A leucine in a loop of the bacterial translation initiation factor IF-1 marked the site where a 118-residue nanobody was modelled, beside a proline, a tyrosine and a nonpolar patch on the neighbouring strands. All structures and binding outcomes described here were computed, not measured.

Target sequence: MAKEESFKFKAKVIDCLPGANFKVKLEDNGAIVNGVISGKIRKNNIKILMDDLVEIEISPYDLSKGRITFRYK

Starting nanobody: QVQLQESGGGLVQAGGSLRLSCAASGSISSDYIAGWYRQAPGKEREFVAAIFSGDLTLYADSVKGRFTISRDNAKNTVYLQMNSLKPEDTAVYYCAVVLIDSTGGQYWGQGTQVTVSS

Residues are numbered sequentially along each chain, not by an antibody scheme. The loop leucine, target Leu63, lay against binder Ile33 and Val98, while binder Tyr37 and Phe47 met the target's Pro60–Tyr61 segment. The binder's CDR2 covered target Phe7, Phe9, Val33 and Ile58 on the strands. Each variant was made from, and compared with, the best design so far, called the reference.

Ser53Thr altered a CDR2 serine that hydrogen-bonded to the backbone of target Ile32. With this edit introduced, the predicted verdict for binding was essentially no change, and the starting design remained the reference. Threonine made the same bond, suggesting that its extra methyl group was accommodated but added little.

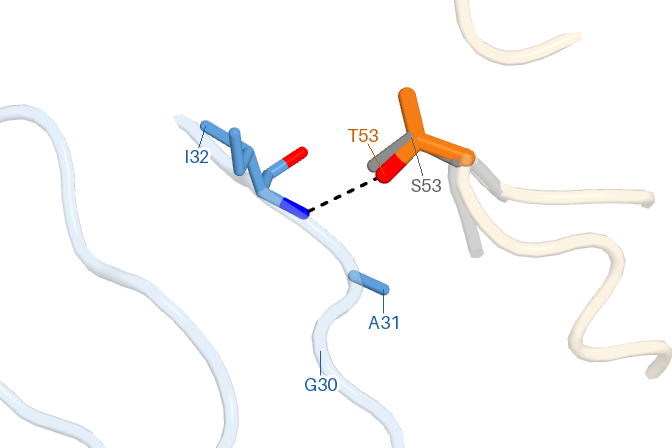
Ser53Thr near target Gly30, Ala31 and Ile32, with the old side chain gray, the new one orange and target residues blue. Each close-up shows one of several predicted models, with close polar atoms joined by dashes; a bond that most other predictions lack is treated as absent in the text.

Phe52Thr/Asp101Gln replaced a CDR2 ring that rested on target Val33 and Ile58, along with a CDR3 aspartate that grazed target Asn34. The variant's predicted binding underperformed the reference. It could not be placed reliably on the target. Loss of a large nonpolar contact was a plausible cause, although the two edits were not separated.

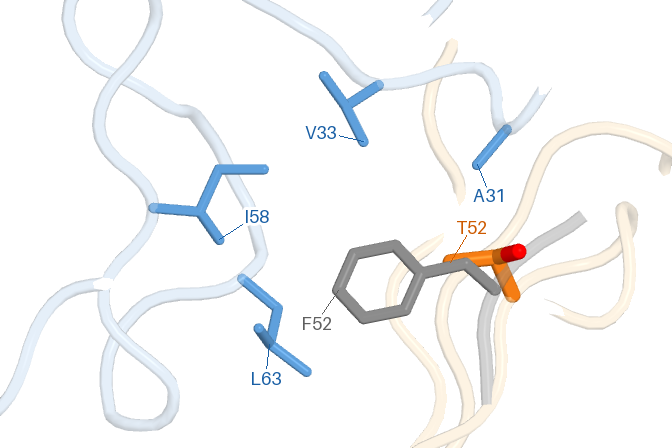
Phe52Thr, laid onto the reference pose, with target Ala31, Val33, Ile58 and Leu63.

Ser53Leu/Asp101His changed the serine bonded to target Ile32 and the aspartate at the edge of target Asn34. When the pair was introduced, predicted binding declined. The modelled complex was too uncertain to supply contacts. Leucine may have been too bulky so near the target backbone, but the histidine could also have contributed.

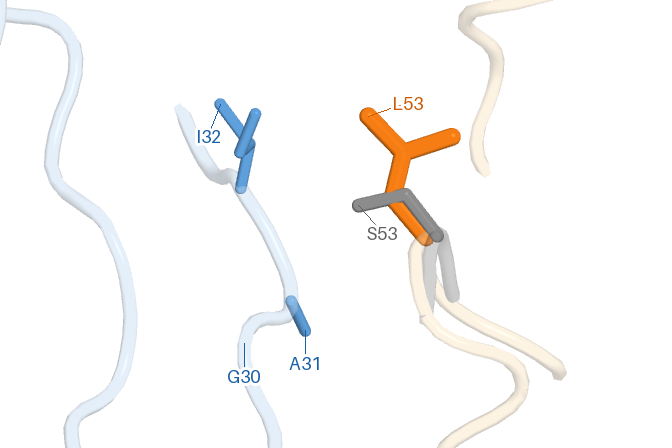
Ser53Leu, laid onto the reference pose, with target Gly30, Ala31 and Ile32.

Leu56Ile/Ile100Arg combined an edit in CDR2, where leucine contacted target Phe9 and Asn29, with one in CDR3, where isoleucine lightly met target Ile32. The computed verdict for binding was impairment. No dependable arrangement emerged, and this variant alone could not distinguish the altered branching at position 56 from the new charge at position 100.

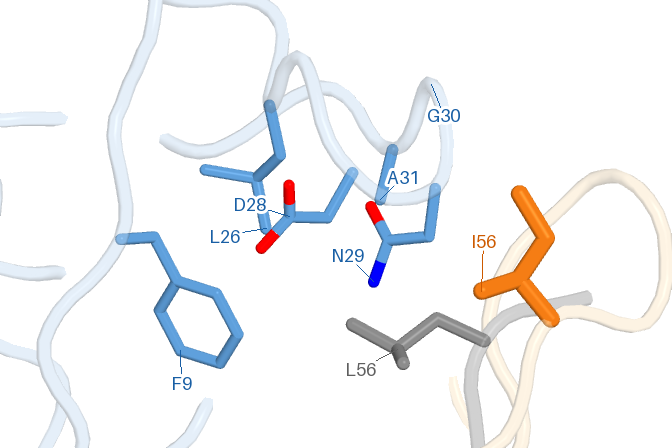
Leu56Ile with target Phe9, Leu26, Asn29 and their neighbours.

Ile100Arg was then made alone, at the same marginal contact with target Ile32. This variant also fell short of the reference in predicted binding, and its placement was uncertain. Arginine was therefore unfavorable without any edit at position 56, possibly because it brought a long, positive side chain near the target's nonpolar Ile32 and like-charged Lys23.

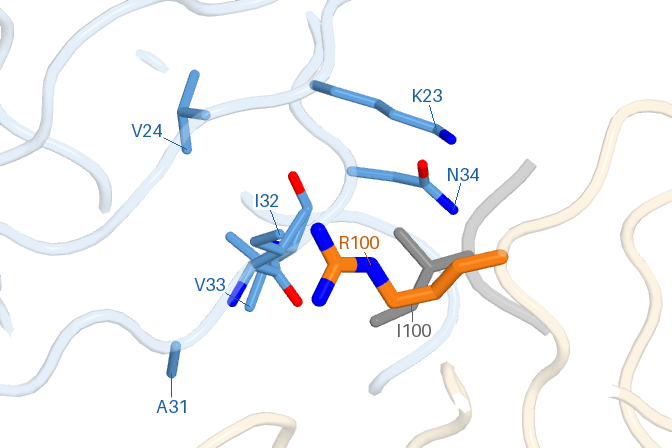
Ile100Arg, laid onto the reference pose, with target Lys23, Ile32 and Asn34.

Phe52Val exchanged the ring over target Val33 and Ile58 for a small, branched side chain. When it was introduced, modelled binding declined. No trustworthy complex was obtained. Because valine is also nonpolar, the result implied that position 52 needed the reach or flat face of phenylalanine as well as its hydrophobicity.

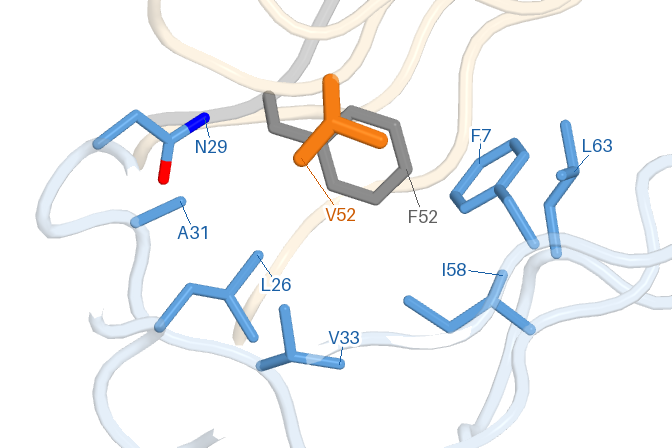
Phe52Val with target Phe7, Ala31, Val33, Ile58 and Leu63.

Ala50Leu/Val98Ala enlarged a CDR2 residue that scarcely reached target Leu63 and shrank a CDR3 residue lying against target Leu63 and Ser64. The predicted verdict was improved binding, and the variant became the reference. Leu50 contacted target Pro60 and Leu63, while Ala98 kept both of valine's partners. Binder Ile33 also reached target Val33, and binder Ile100 and Ser102 gained backbone hydrogen bonds to target Asn34. Redistributing bulk around the target leucine may have let the surfaces settle closer, but neither edit could be credited alone.

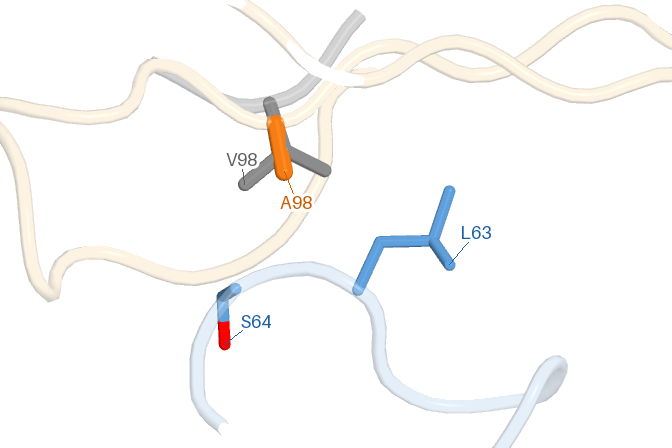
Val98Ala with target Leu63 and Ser64.

Ile33Phe/Gln106Lys altered two neighbours of target Leu63. In CDR1, Ile33 touched it and target Val33; in CDR3, Gln106 lay against it and hydrogen-bonded to its backbone. The variant's predicted binding underperformed the reference by a wide margin. Its position on the target was unresolved. The ring may have crowded the leucine, the lysine may have forfeited the hydrogen bond, or both.

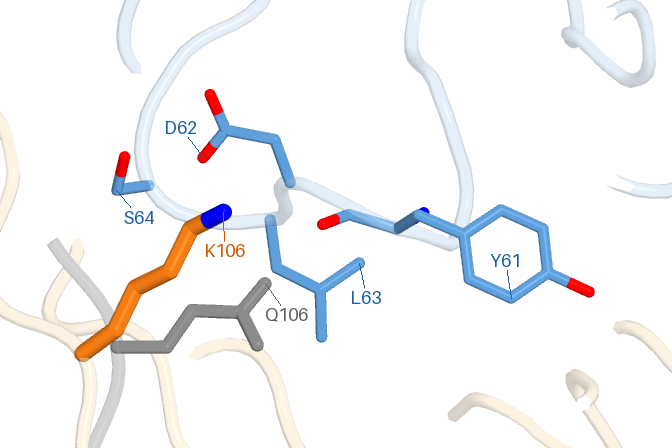
Gln106Lys, laid onto the reference pose, with target Tyr61, Asp62, Leu63 and Ser64.

Leu56Phe placed a ring at the CDR2 position facing target Phe9 and Asn29. When it was introduced, predicted binding improved, and the edit was carried forward. Phenylalanine had the same two partners as leucine. The gain probably came from fuller coverage of that surface, since a broad aromatic side chain is well suited to lie against another phenylalanine.

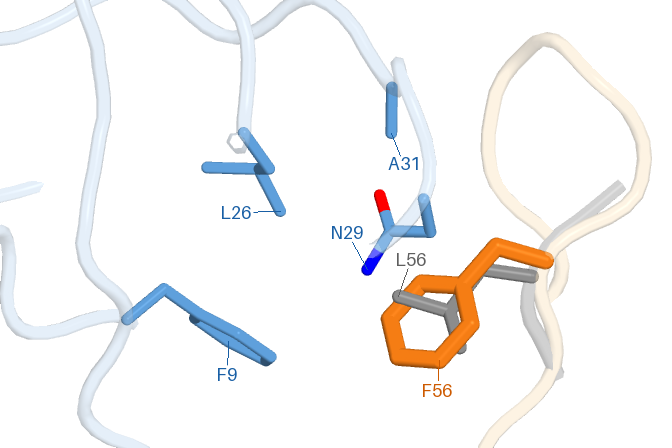
Leu56Phe with target Phe9, Leu26, Asn29 and Ala31.

Leu58Ala/Asp101Ser shortened the CDR2 leucine on target Phe7 and replaced an aspartate that now had no consistent partner. The computed verdict for binding was a large impairment. Ala58 still touched target Phe7, and Ser101 made a backbone hydrogen bond to target Asn34. However, binder Ile100 lost its own bond to that residue, and binder Ala98 parted from target Ser64. Thinner coverage of the target ring and a shifted CDR3 were both plausible causes.

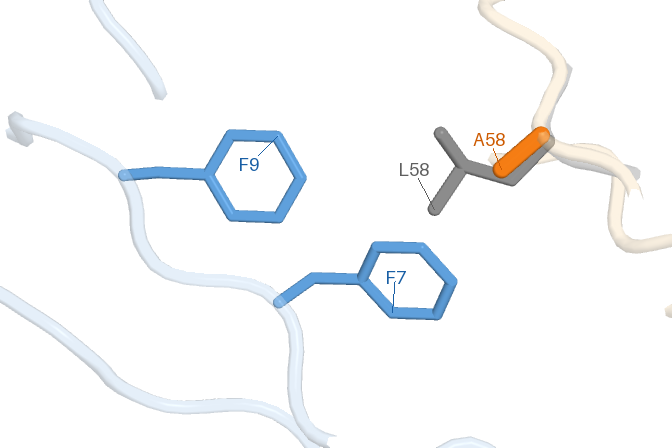
Leu58Ala with target Phe7 and Phe9.

Ile100Leu moved the branch point of a CDR3 residue that lay on target Ile32 and made a backbone hydrogen bond to target Asn34. The variant's predicted binding paralleled the reference, which was retained. Leu100 kept both interactions and added a backbone bond to target Lys23, while binder Phe56 reached target Ala31. The two isomers appeared interchangeable here, and the added contacts brought no evident benefit.

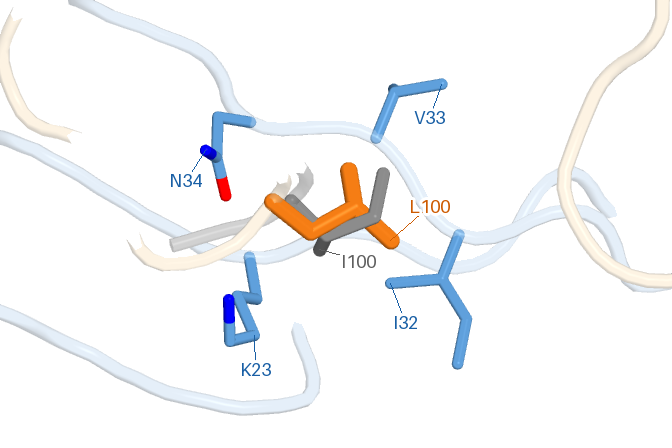
Ile100Leu with target Lys23, Ile32, Val33 and Asn34.

Ser53Ile put a larger, nonpolar residue in place of the serine bonded to the backbone of target Ile32. When it was introduced, computed binding declined. Ile53 leaned on target Ile32 and shared a backbone-to-backbone hydrogen bond with it; binder Phe56 gained target Ala31, and binder Ile100 gained target Val33. These contacts did not explain the decline. Together with the threonine and leucine variants, the result suggested a preference for a small, hydroxyl-bearing side chain.

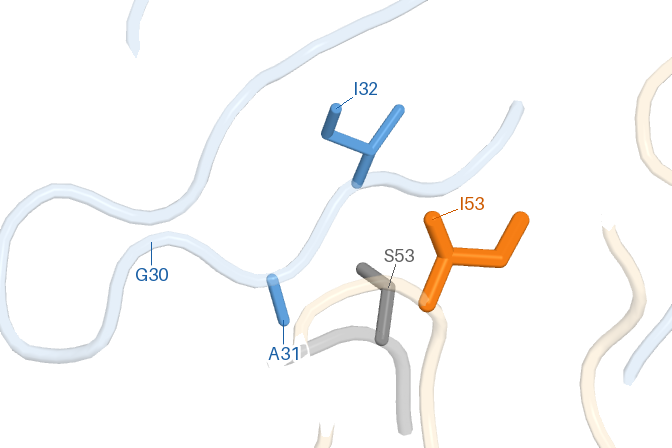
Ser53Ile with target Gly30, Ala31 and Ile32.

Gly105Lys added a long, charged side chain to a CDR3 glycine that only brushed target Ser64. The predicted verdict was impaired binding. Lysine found no lasting partner, and both the contact of binder Ala98 with target Ser64 and the bond from binder Ile100 to target Asn34 disappeared. Glycine may have permitted a loop shape that supported those interactions.

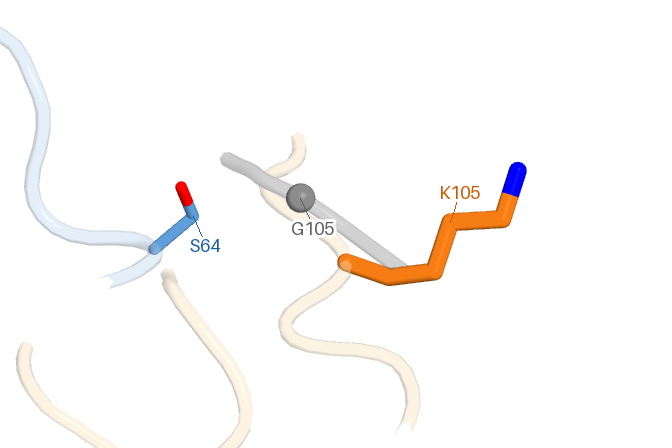
Gly105Lys with target Ser64.

Phe52Arg replaced the CDR2 ring, which in this reference covered target Ala31 and Val33. The variant's modelled binding fell far below that of the reference. No reliable complex was available to inspect. Burying a charge against nonpolar side chains is generally costly, and that cost probably compounded the loss of the ring.

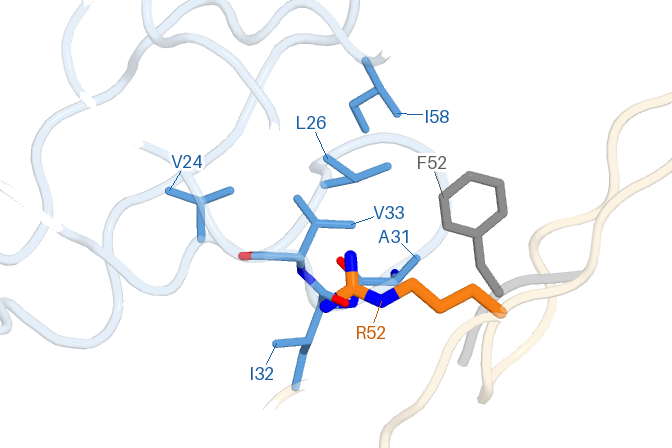
Phe52Arg, laid onto the reference pose, with target Ala31, Val33, Ile58 and their neighbours.

Ile33Tyr/Ala98Gln put larger, more polar side chains at two binder positions touching target Leu63, the first also contacting target Val33 and the second target Ser64. When both were introduced, predicted binding declined sharply. The new residues kept those partners, and Tyr33 hydrogen-bonded to the leucine's backbone. Binder Tyr37 gained target Leu63, and binder Phe56 gained target Leu26 and Ala31. However, binder Gln106 no longer lay against the leucine, and binder Ile100 lost its bond to target Asn34. Crowding or burial of polar groups may have outweighed the additions.

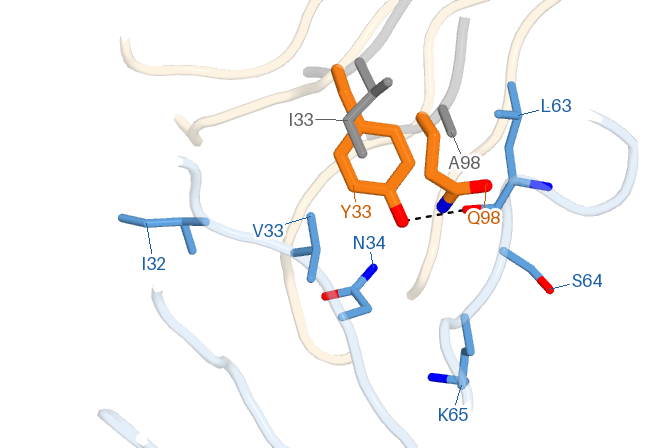
Ile33Tyr/Ala98Gln with target Val33, Asn34, Leu63 and Ser64.

Phe52Arg/Phe56Tyr edited the ring over target Ala31 and Val33 together with the ring against target Phe9 and Asn29. The computed verdict for binding was severe impairment, and the complex could not be modelled with confidence. Arginine alone had already produced a large decline, so little could be inferred about tyrosine at position 56.

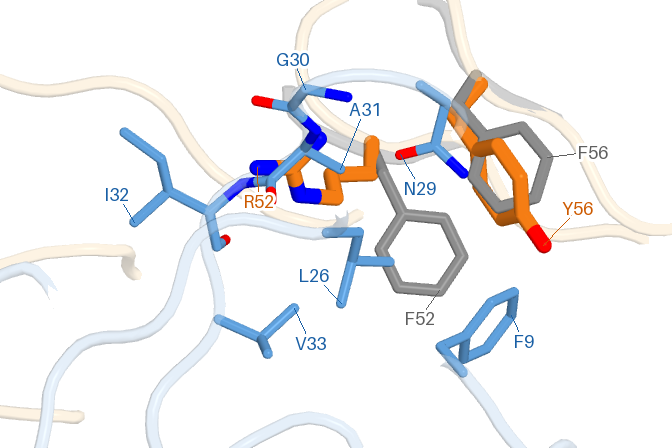
Phe52Arg/Phe56Tyr, laid onto the reference pose, with target Phe9, Asn29, Ala31 and Val33.

Ser102Gly removed a CDR3 side chain that by now only skimmed target Asn34. The variant's predicted binding roughly matched the reference, and the edit was not kept. Glycine made the same glancing contact, suggesting that the serine hydroxyl contributed little.

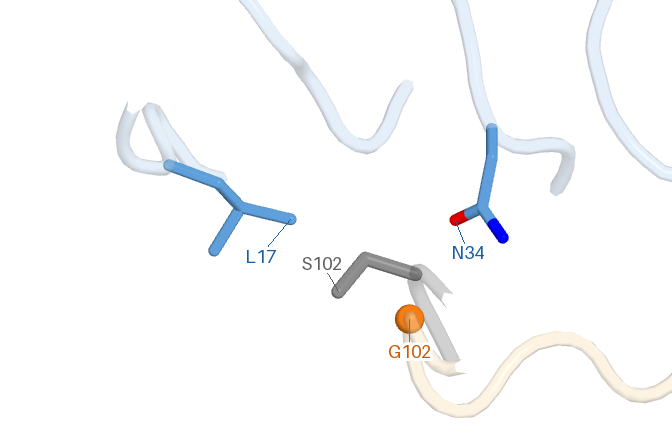
Ser102Gly with target Leu17 and Asn34.

Leu58Ile/Ile100Leu exchanged isomers at two binder positions: Leu58 rested on target Phe7, and Ile100 contacted target Ile32 and bonded to target Asn34. When the pair was introduced, predicted binding improved, and the variant became the reference. Binder Ile58 stayed on target Phe7. Leu100 stayed on target Ile32, with its backbone bond now going to target Lys23, and binder Phe56 reached target Ala31. Since Ile100Leu alone had been neutral in the same background, the gain probably required Leu58Ile, alone or in combination, perhaps through a closer fit to the target ring.

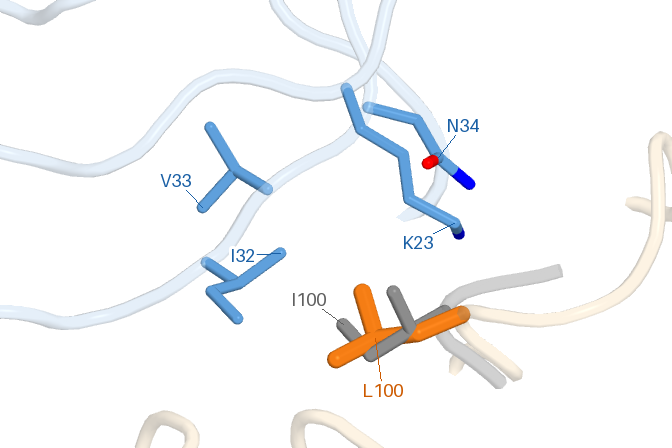
Ile100Leu with target Lys23, Ile32, Val33 and Asn34.

Ser102Asp introduced a negative charge at a CDR3 position that no longer had a consistent target contact. The predicted verdict for binding was no appreciable change, and the reference was retained. Aspartate likewise stayed clear of the target, presumably leaving its charge in solvent.

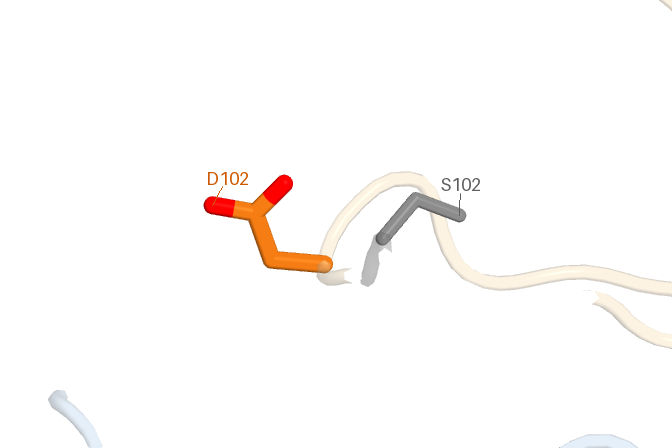
Ser102Asp, with no target residue close enough to be drawn.

The best design overall carried Ala50Leu/Leu56Phe/Leu58Ile/Val98Ala/Ile100Leu. Its predicted binding was far better than that of the starting nanobody, and its interface was modelled with confidence.

Final nanobody: QVQLQESGGGLVQAGGSLRLSCAASGSISSDYIAGWYRQAPGKEREFVALIFSGDFTIYADSVKGRFTISRDNAKNTVYLQMNSLKPEDTAVYYCAVALLDSTGGQYWGQGTQVTVSS

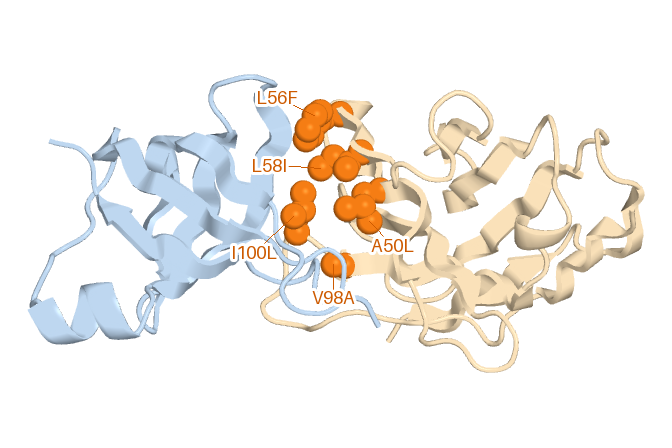
The whole final complex, with the target pale blue, the binder pale orange and side chains that differ from the start as orange spheres.

The predictions favored a binder that enclosed target Leu63 in well-proportioned nonpolar side chains: isoleucine at position 33, with leucine at 50 and alanine at 98 as a pair. Binder Tyr37 and Gln106 hydrogen-bonded to the backbone of that target loop. In the framework, Phe47 lay across target Glu5, Phe7, Pro60 and Tyr61, and Glu44 met target Met1, although no framework position was varied.

On the target's strands and the adjoining loop, the predictions favored phenylalanine at binder position 52, over target Ala31, Val33 and Ile58, and another at 56, against target Phe9. They also favored isoleucine at 58, on target Phe7, in combination with leucine at 100, on target Ile32. Serine or threonine suited position 53 beside the target backbone, while position 102 tolerated both glycine and aspartate.

The predictions argued against shrinking or charging binder position 52, placing a large nonpolar residue at 53, and introducing arginine at 100 or lysine at 105. They also disfavored the paired edits that put an aromatic ring at 33 or alanine at 58. Across these variants, the size and chemistry of a side chain appeared to be a better guide to predicted binding than the number of contacts it added.